The target is an alpha/beta hydrolase from Nitratifractor.

Target sequence: MIYFSGFALRGEERLFAPWLIESDYAVAGFSYGAIKALEFALNHRGRLDRLLLFSPAFFQTRPKRFVKMQLEAFHRDPELYRRRFLENVAYPAKIDLSPYLHGGSEEELEELLRYRWEEEKLKRIMQRGTIVEVFIGERDRIIDAKGALEFFTPLATATYHFREAGHVLITE

Starting nanobody, numbered sequentially along the chain: DVQLQESGGGLVQAGGSLRLSCAASGSILSLNLVGWWRQAPGKEREFVARIDNRGLKALADSVKGRFTISIDSAENTLALQMNRLKPEDTAVYYCFAYDGREYWGQGTQVTVSS

Folding the sequences together gives this model.
Amino acid sequence: MIYFSGFALRGEERLFAPWLIESDYAVAGFSYGAIKALEFALNHRGRLDRLLLFSPAFFQTRPKRFVKMQLEAFHRDPELYRRRFLENVAYPAKIDLSPYLHGGSEEELEELLRYRWEEEKLKRIMQRGTIVEVFIGERDRIIDAKGALEFFTPLATATYHFREAGHVLITE
Amino acid sequence: DVQLQESGGGLVQAGGSLRLSCAASGSILSLNLVGWWRQAPGKEREFVARIDNRGLKALADSVKGRFTISIDSAENTLALQMNRLKPEDTAVYYCFAYDGREYWGQGTQVTVSS
Repeated sequence: MIYFSGFALRGEERLFAPWLIESDYAVAGFSYGAIKALEFALNHRGRLDRLLLFSPAFFQTRPKRFVKMQLEAFHRDPELYRRRFLENVAYPAKIDLSPYLHGGSEEELEELLRYRWEEEKLKRIMQRGTIVEVFIGERDRIIDAKGALEFFTPLATATYHFREAGHVLITE
Repeated sequence: DVQLQESGGGLVQAGGSLRLSCAASGSILSLNLVGWWRQAPGKEREFVARIDNRGLKALADSVKGRFTISIDSAENTLALQMNRLKPEDTAVYYCFAYDGREYWGQGTQVTVSS
């Protein structure tokens, strides 16, 4: 299975192990990686049975000033930004994500904040026979979880929402 | 807390069949996802199959076409029908459930002899 990591992370896919599928015909992505997973699925020419989107990076409902504020904060102090980001990713769980910290450039941050999810891309993927499953925590401090639920629920094959979980889908 | 108890394991010849069952202490349909994982000696635990409360299924490539996962709502059980068993299917099989928290059964041994 192909997995795309979230912003500034590597190796975190183990956190999603209960939902990952042991298949050569599955692709998954977390947060920023969900964008990459969708674009991979859209451009894939072979058989693809399953697309798994974990806490997809959904910001298109945010005002333009939000994006500017995030990019300015990153530019000012990238290391502080990444540390605060990981704290919010872990919320409400108290897990330490620093072992997974890797990369996370301003270019990648801008790309994920400005990405627009399009209904037609999802429809095209599903028309090719791909099952699309979306996983969203309602207490997510990173993405617009409410907006994401409204967008994905009528489009995806299944959307699983977790009332007590945040971005990494863990309640503790 | 959800408690899970597996049954139906045993010794079977290659090509044979077994049916595993998992009883849950609460309503199985109130869980987001339920499924089966397995662990062979000296190996990491691996995904076998899962089913959500709508009946949407996923199976590992290694078991597709041979294994069937289902929920019996009347008996409040999760089942795994295993057909055309191979020696490679020998493992401890664990019932798994998730509702924001992971729940695991204690496991049942399946041994496939050649």

All structures here are computer models, and every binding outcome is predicted from them rather than measured.

With the starting nanobody as the template, what does L56I in CDR2 do?

Prediction: It is expected to reduce affinity sharply. The template's L56 rests against the target's I131, E133 and T157, while the candidate finds no reliable binding position. Isoleucine is just as hydrophobic but branches closer to the backbone, so shape may matter here.

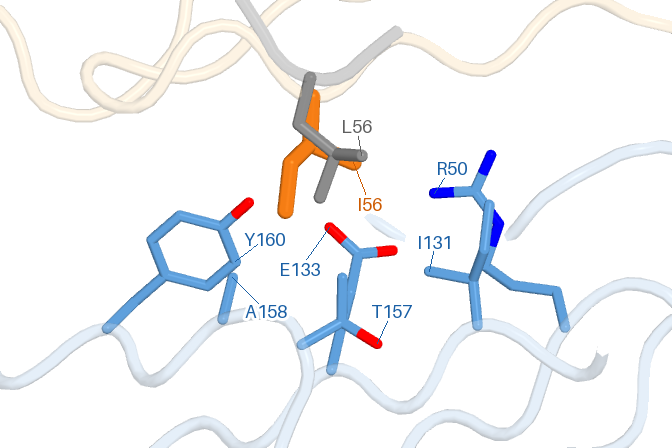
L56I laid onto the template's pose near target I131, E133 and T157, with the old side chain gray, the new one orange and target residues blue. Dashes in these pictures mark polar contacts in a single prediction; the description keeps to bonds found in a majority of the models.

What happens when a CDR3 mutation joins it, in L56I/Y98F?

Prediction: The pair is far inferior by the score, with no dependable complex. The binder's Y98 touches target W19 and F162 and hydrogen-bonds to the backbone of L169. Phenylalanine lacks tyrosine's hydroxyl, but L56I alone could account for the result.

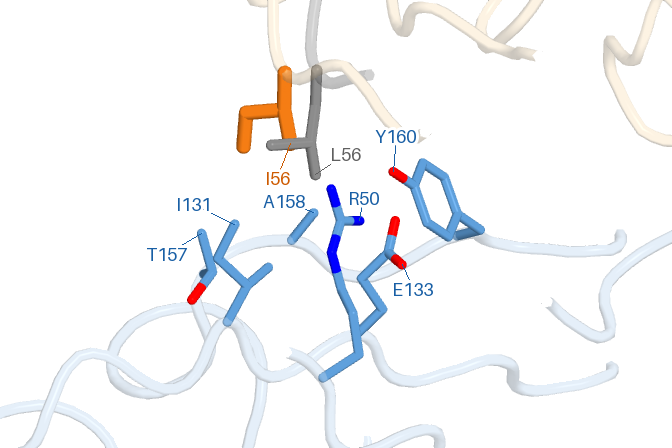
L56I beside target I131, E133 and T157.

How does G100L in CDR3 fare?

Prediction: Modelled binding is severely impaired, and the placement becomes uncertain. The binder's G100 makes a backbone hydrogen bond to target T171. Leucine may crowd this spot or restrict the loop's shape.

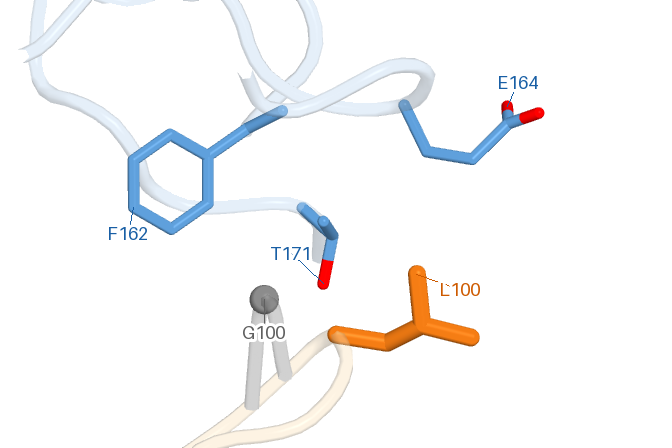
G100L laid onto the template's pose near target F162, E164 and T171.

What comes of L56I/E102L?

Prediction: A large drop in affinity is expected. The binder's E102, in CDR3, lies against target P18. Leucine could in principle suit a proline ring, but no convincing complex forms, and the presence of L56I prevents a separate verdict.

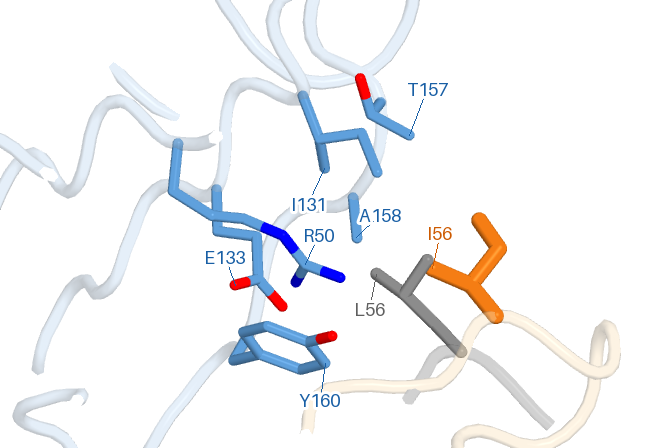
L56I among target R50, I131, E133 and T157.

What about N32Y/K57T, in CDR1 and CDR2?

Prediction: This candidate is predicted to impair binding greatly, leaving no trustworthy pose. The binder's N32 only grazes target H161 and F162, while its K57 forms a backbone hydrogen bond to target R50. Threonine retains those backbone atoms, so the contacts offer no clear explanation.

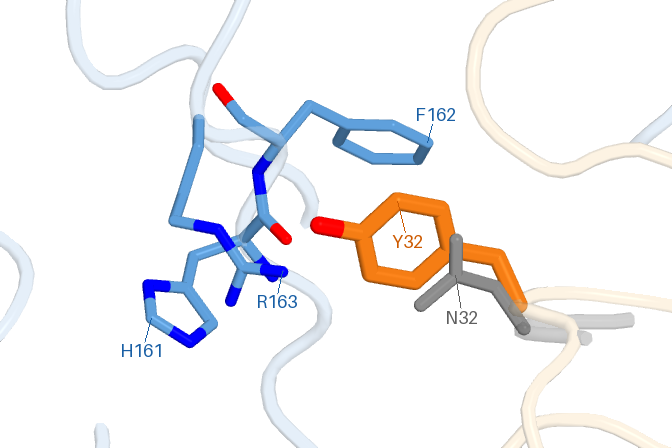
N32Y laid onto the template's pose near target H161, F162 and R163.

And if N32Y is paired with a different CDR2 mutation, in N32Y/R54Q?

Prediction: The score is about level, and the template stays. The binder's Y32 now leans on target W19 and F162, and Q54 brushes A158, T159 and Y160, where R54 had no lasting contact. Meanwhile, binder W37 loses target A17 and P18, and binder L56 loses T157, so gains and losses may cancel.

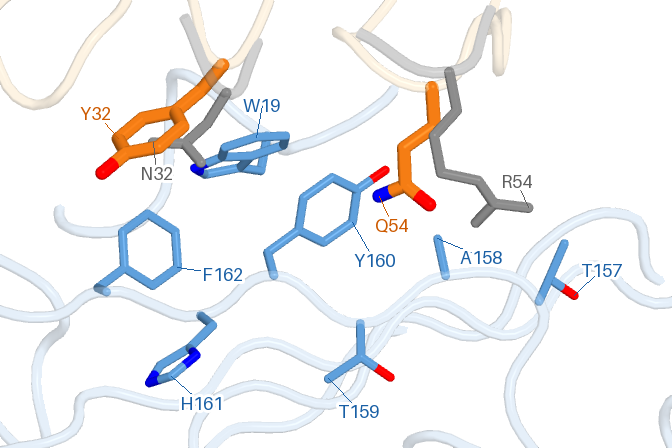
N32Y/R54Q with target W19, A158, T159, Y160 and F162.

What is the effect of D52F/A58W in CDR2?

Prediction: It is expected to reduce affinity greatly, and the model cannot place it with confidence. The binder's D52 touches and hydrogen-bonds to target Y160, and its A58 sits against target I21. Phenylalanine cannot make that side-chain bond, and either ring may be too bulky.

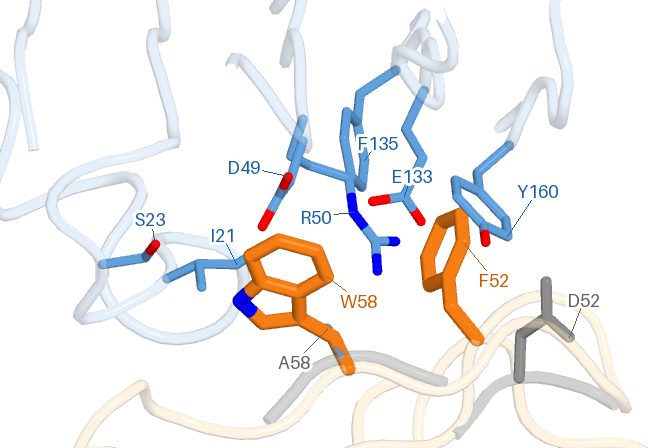
D52F/A58W laid onto the template's pose near target I21, E133 and Y160.

How does L33Y/Y98F, in CDR1 and CDR3, compare?

Prediction: By the score it is much inferior, with no settled binding position. The binder's L33 fits against target W19 and Y160, where tyrosine may lack room. Y98F may also cost the bond to target L169, and the effects cannot be separated.

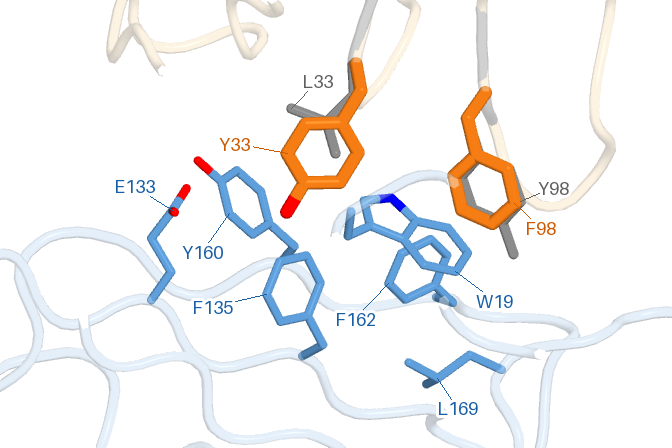
L33Y/Y98F laid onto the template's pose near target W19, Y160, F162 and L169.

What follows from L33F/D52E?

Prediction: A major loss of binding is predicted, again without a reliable complex. Both original residues contact target Y160, and both replacements are larger. Crowding is plausible, as is repulsion between the longer acid and target E133.

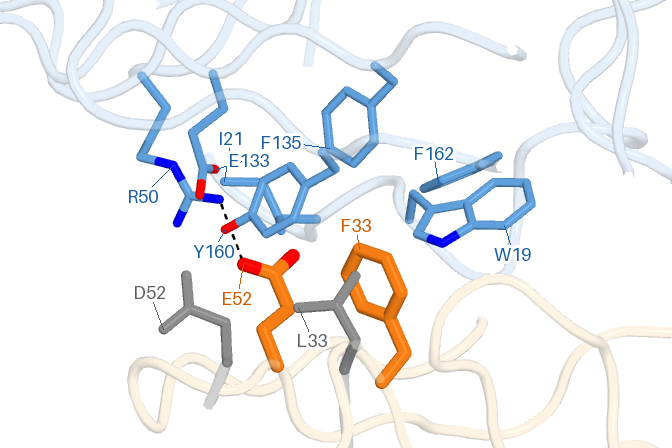
L33F/D52E near target W19, E133 and Y160.

What does R50M/E102P do to CDR2 and CDR3?

Prediction: Expected affinity falls steeply, and no pose is convincing. The binder's R50 forms a salt bridge with target E133, hydrogen-bonds to the backbone of W19 and touches I21. Methionine cannot replace those polar links, while proline at 102 may reshape the loop beside target P18.

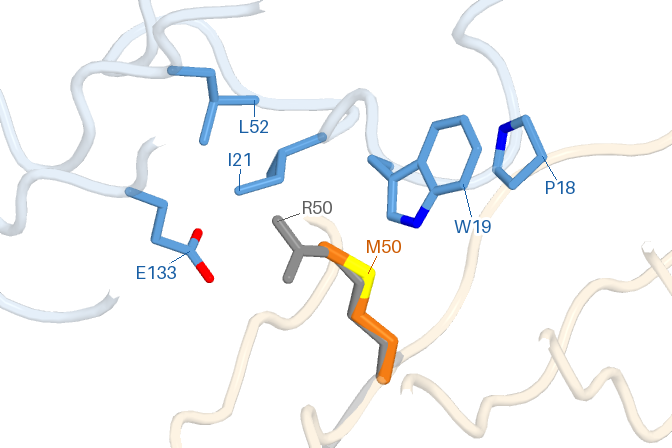
R50M laid onto the template's pose near target W19, I21 and E133.

How does R50N behave on its own?

Prediction: It is predicted to impair binding severely, with no dependable placement. Asparagine is polar but short and neutral. Arginine's reach and its pairing with target E133 seem to outweigh any repulsion from the target's own R50 nearby.

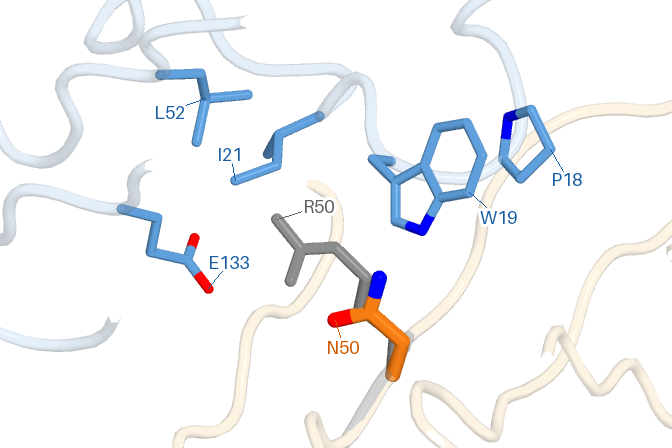
R50N laid onto the template's pose near target W19, I21 and E133.

What is the outcome of D52S/G100N?

Prediction: The pair is expected to enhance affinity and becomes the template. The binder's S52 keeps the hydrogen bond and packing with target Y160 and adds contact with W19, while N100 trades the backbone bond to target T171 for a glancing touch. Binder R54 now engages target A158 and the T159 backbone, though binder L56 loses I131 and Y98 loses F162. Removing an acid near target E133 may help, but neither mutation is tested alone.

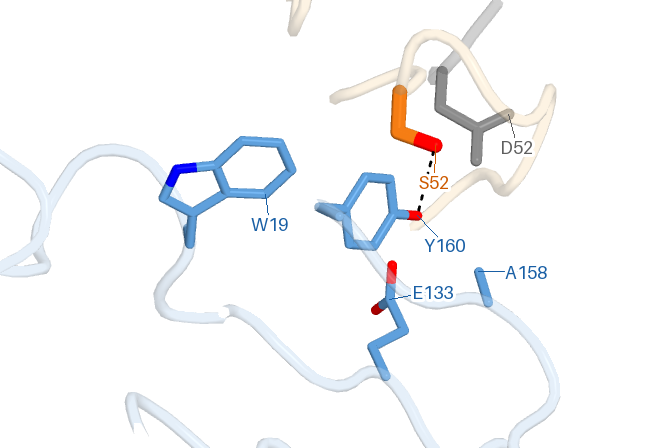
D52S with target W19, E133, A158 and Y160.

On this template, what does R50L/L56T in CDR2 do?

Prediction: It is far inferior by the score and has no reliable pose. Leucine cannot make binder R50's salt bridge to target E133. Threonine is shorter and more polar than L56, which lies against target E133 and T157, so either mutation could be responsible.

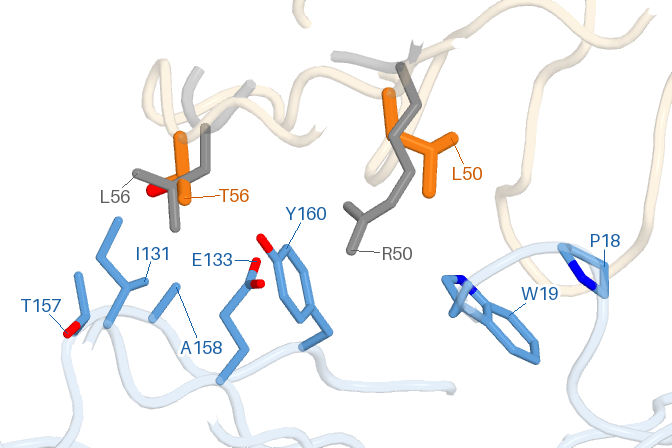
R50L/L56T near target W19, E133 and T157.

What happens with N32Y alone?

Prediction: N32Y is predicted to improve binding and is carried forward. Where asparagine only skimmed target W19 and F162, tyrosine packs against both and hydrogen-bonds to the backbone of H161. Binder N100 also settles against target T171. The ring appears to suit this aromatic patch, so the earlier N32Y results may reflect its partner mutations or the older template.

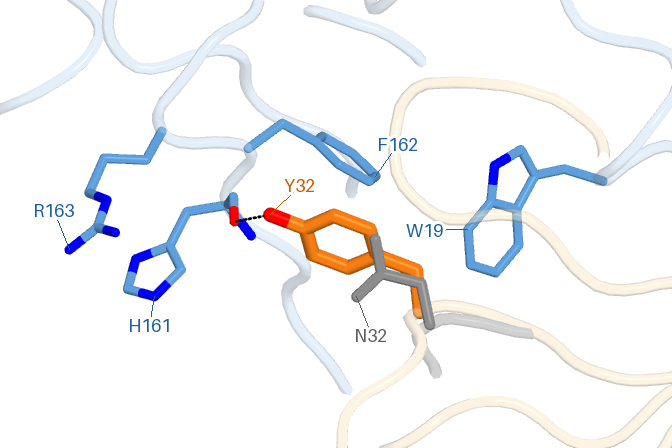
N32Y with target W19, H161 and F162.

How does L33M fare next to the new tyrosine?

Prediction: Affinity is expected to drop sharply. The binder's L33 touches target P18 and W19, whereas M33 keeps only W19. Binder Y32 shifts from target W19 toward H161, and binder R54 loses its packing on A158 and Y160, although Y98 regains F162. The longer side chain may unsettle its neighbours.

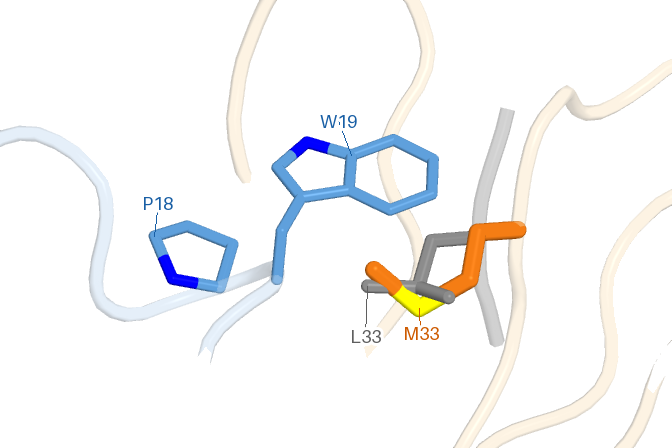
L33M beside target P18 and W19.

What about L56Y?

Prediction: Modelled binding is greatly impaired, and the complex becomes uncertain. Tyrosine may be too large for leucine's place against target E133 and T157. Together with L56I, this suggests a site that is selective about shape.

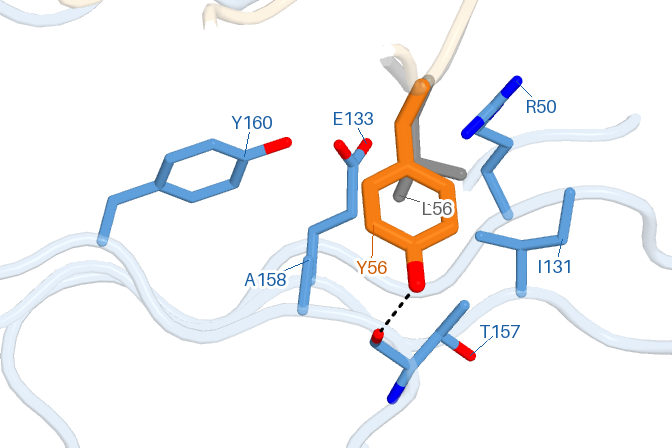
L56Y near target I131, E133, T157 and Y160.

What comes of Y32R/N53F, in CDR1 and CDR2?

Prediction: The candidate is inferior by the score. The binder's R32 keeps target F162 but gives up tyrosine's contact with W19 and its bond to H161. F53 rests on target Y160, which N53 only brushed, but this apparently does not make up the loss.

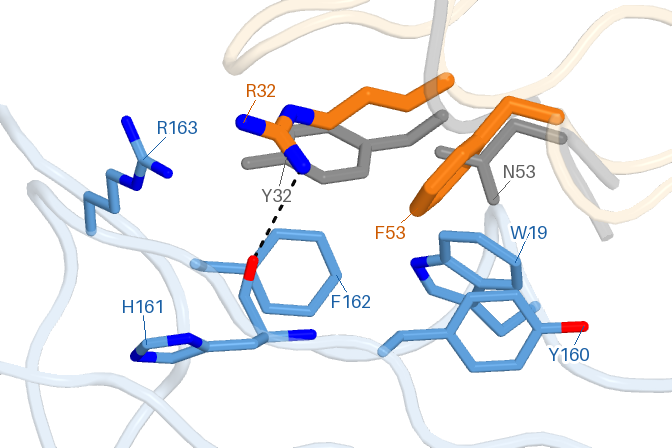
Y32R/N53F with target W19, Y160, H161 and F162.

And what does L33V/N100G do?

Prediction: It is expected to enhance affinity and becomes the template. The binder's V33 keeps target W19 and releases P18, while restoring G100 replaces packing on target T171 with the original backbone hydrogen bond. That bond may explain the gain, or compact valine may fit better. Since M33 also lost P18, that loss alone does not decide the outcome.

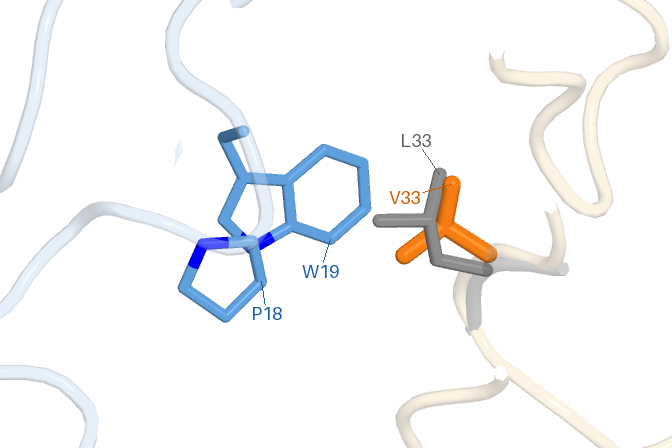
L33V beside target P18 and W19.

The best design overall carries N32Y/L33V/D52S. It is far superior to the starting nanobody by the score, and its interface is modelled with confidence.

Final sequence: DVQLQESGGGLVQAGGSLRLSCAASGSILSLYVVGWWRQAPGKEREFVARISNRGLKALADSVKGRFTISIDSAENTLALQMNRLKPEDTAVYYCFAYDGREYWGQGTQVTVSS

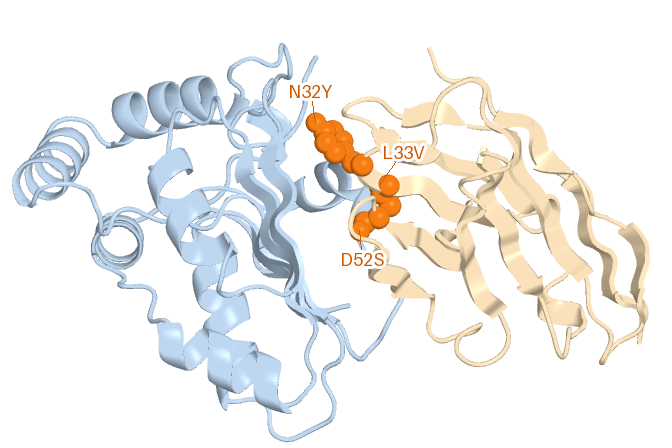
The final complex, with the target pale blue, the binder pale orange and side chains that differ from the start as orange spheres.

For this target, the predictions favor a binder with arginine at 50, reaching target E133 and the W19 backbone, and leucine at 56, against target E133 and T157. Around target W19, Y160 and F162, they favor tyrosine at binder position 32, a compact hydrophobic residue at 33 and a small, neutral hydrogen-bonding residue at 52. Glycine at 100 bonds to target T171, though asparagine is tolerated.

Other binder residues support the modelled interface: R54 along target A158 to Y160, F96 and Y98 on P18, and Y98 at the L169 backbone. In the framework, F47 meets target I21 and E22, D61 meets E22 to Y25, and K64 pairs with D49.

The predictions argue against removing the binder's charge at 50, isoleucine or tyrosine at 56, methionine at 33 and leucine at 100. Aromatic rings at 33, 52 and 58 also look unfavorable, though they appear only alongside other mutations.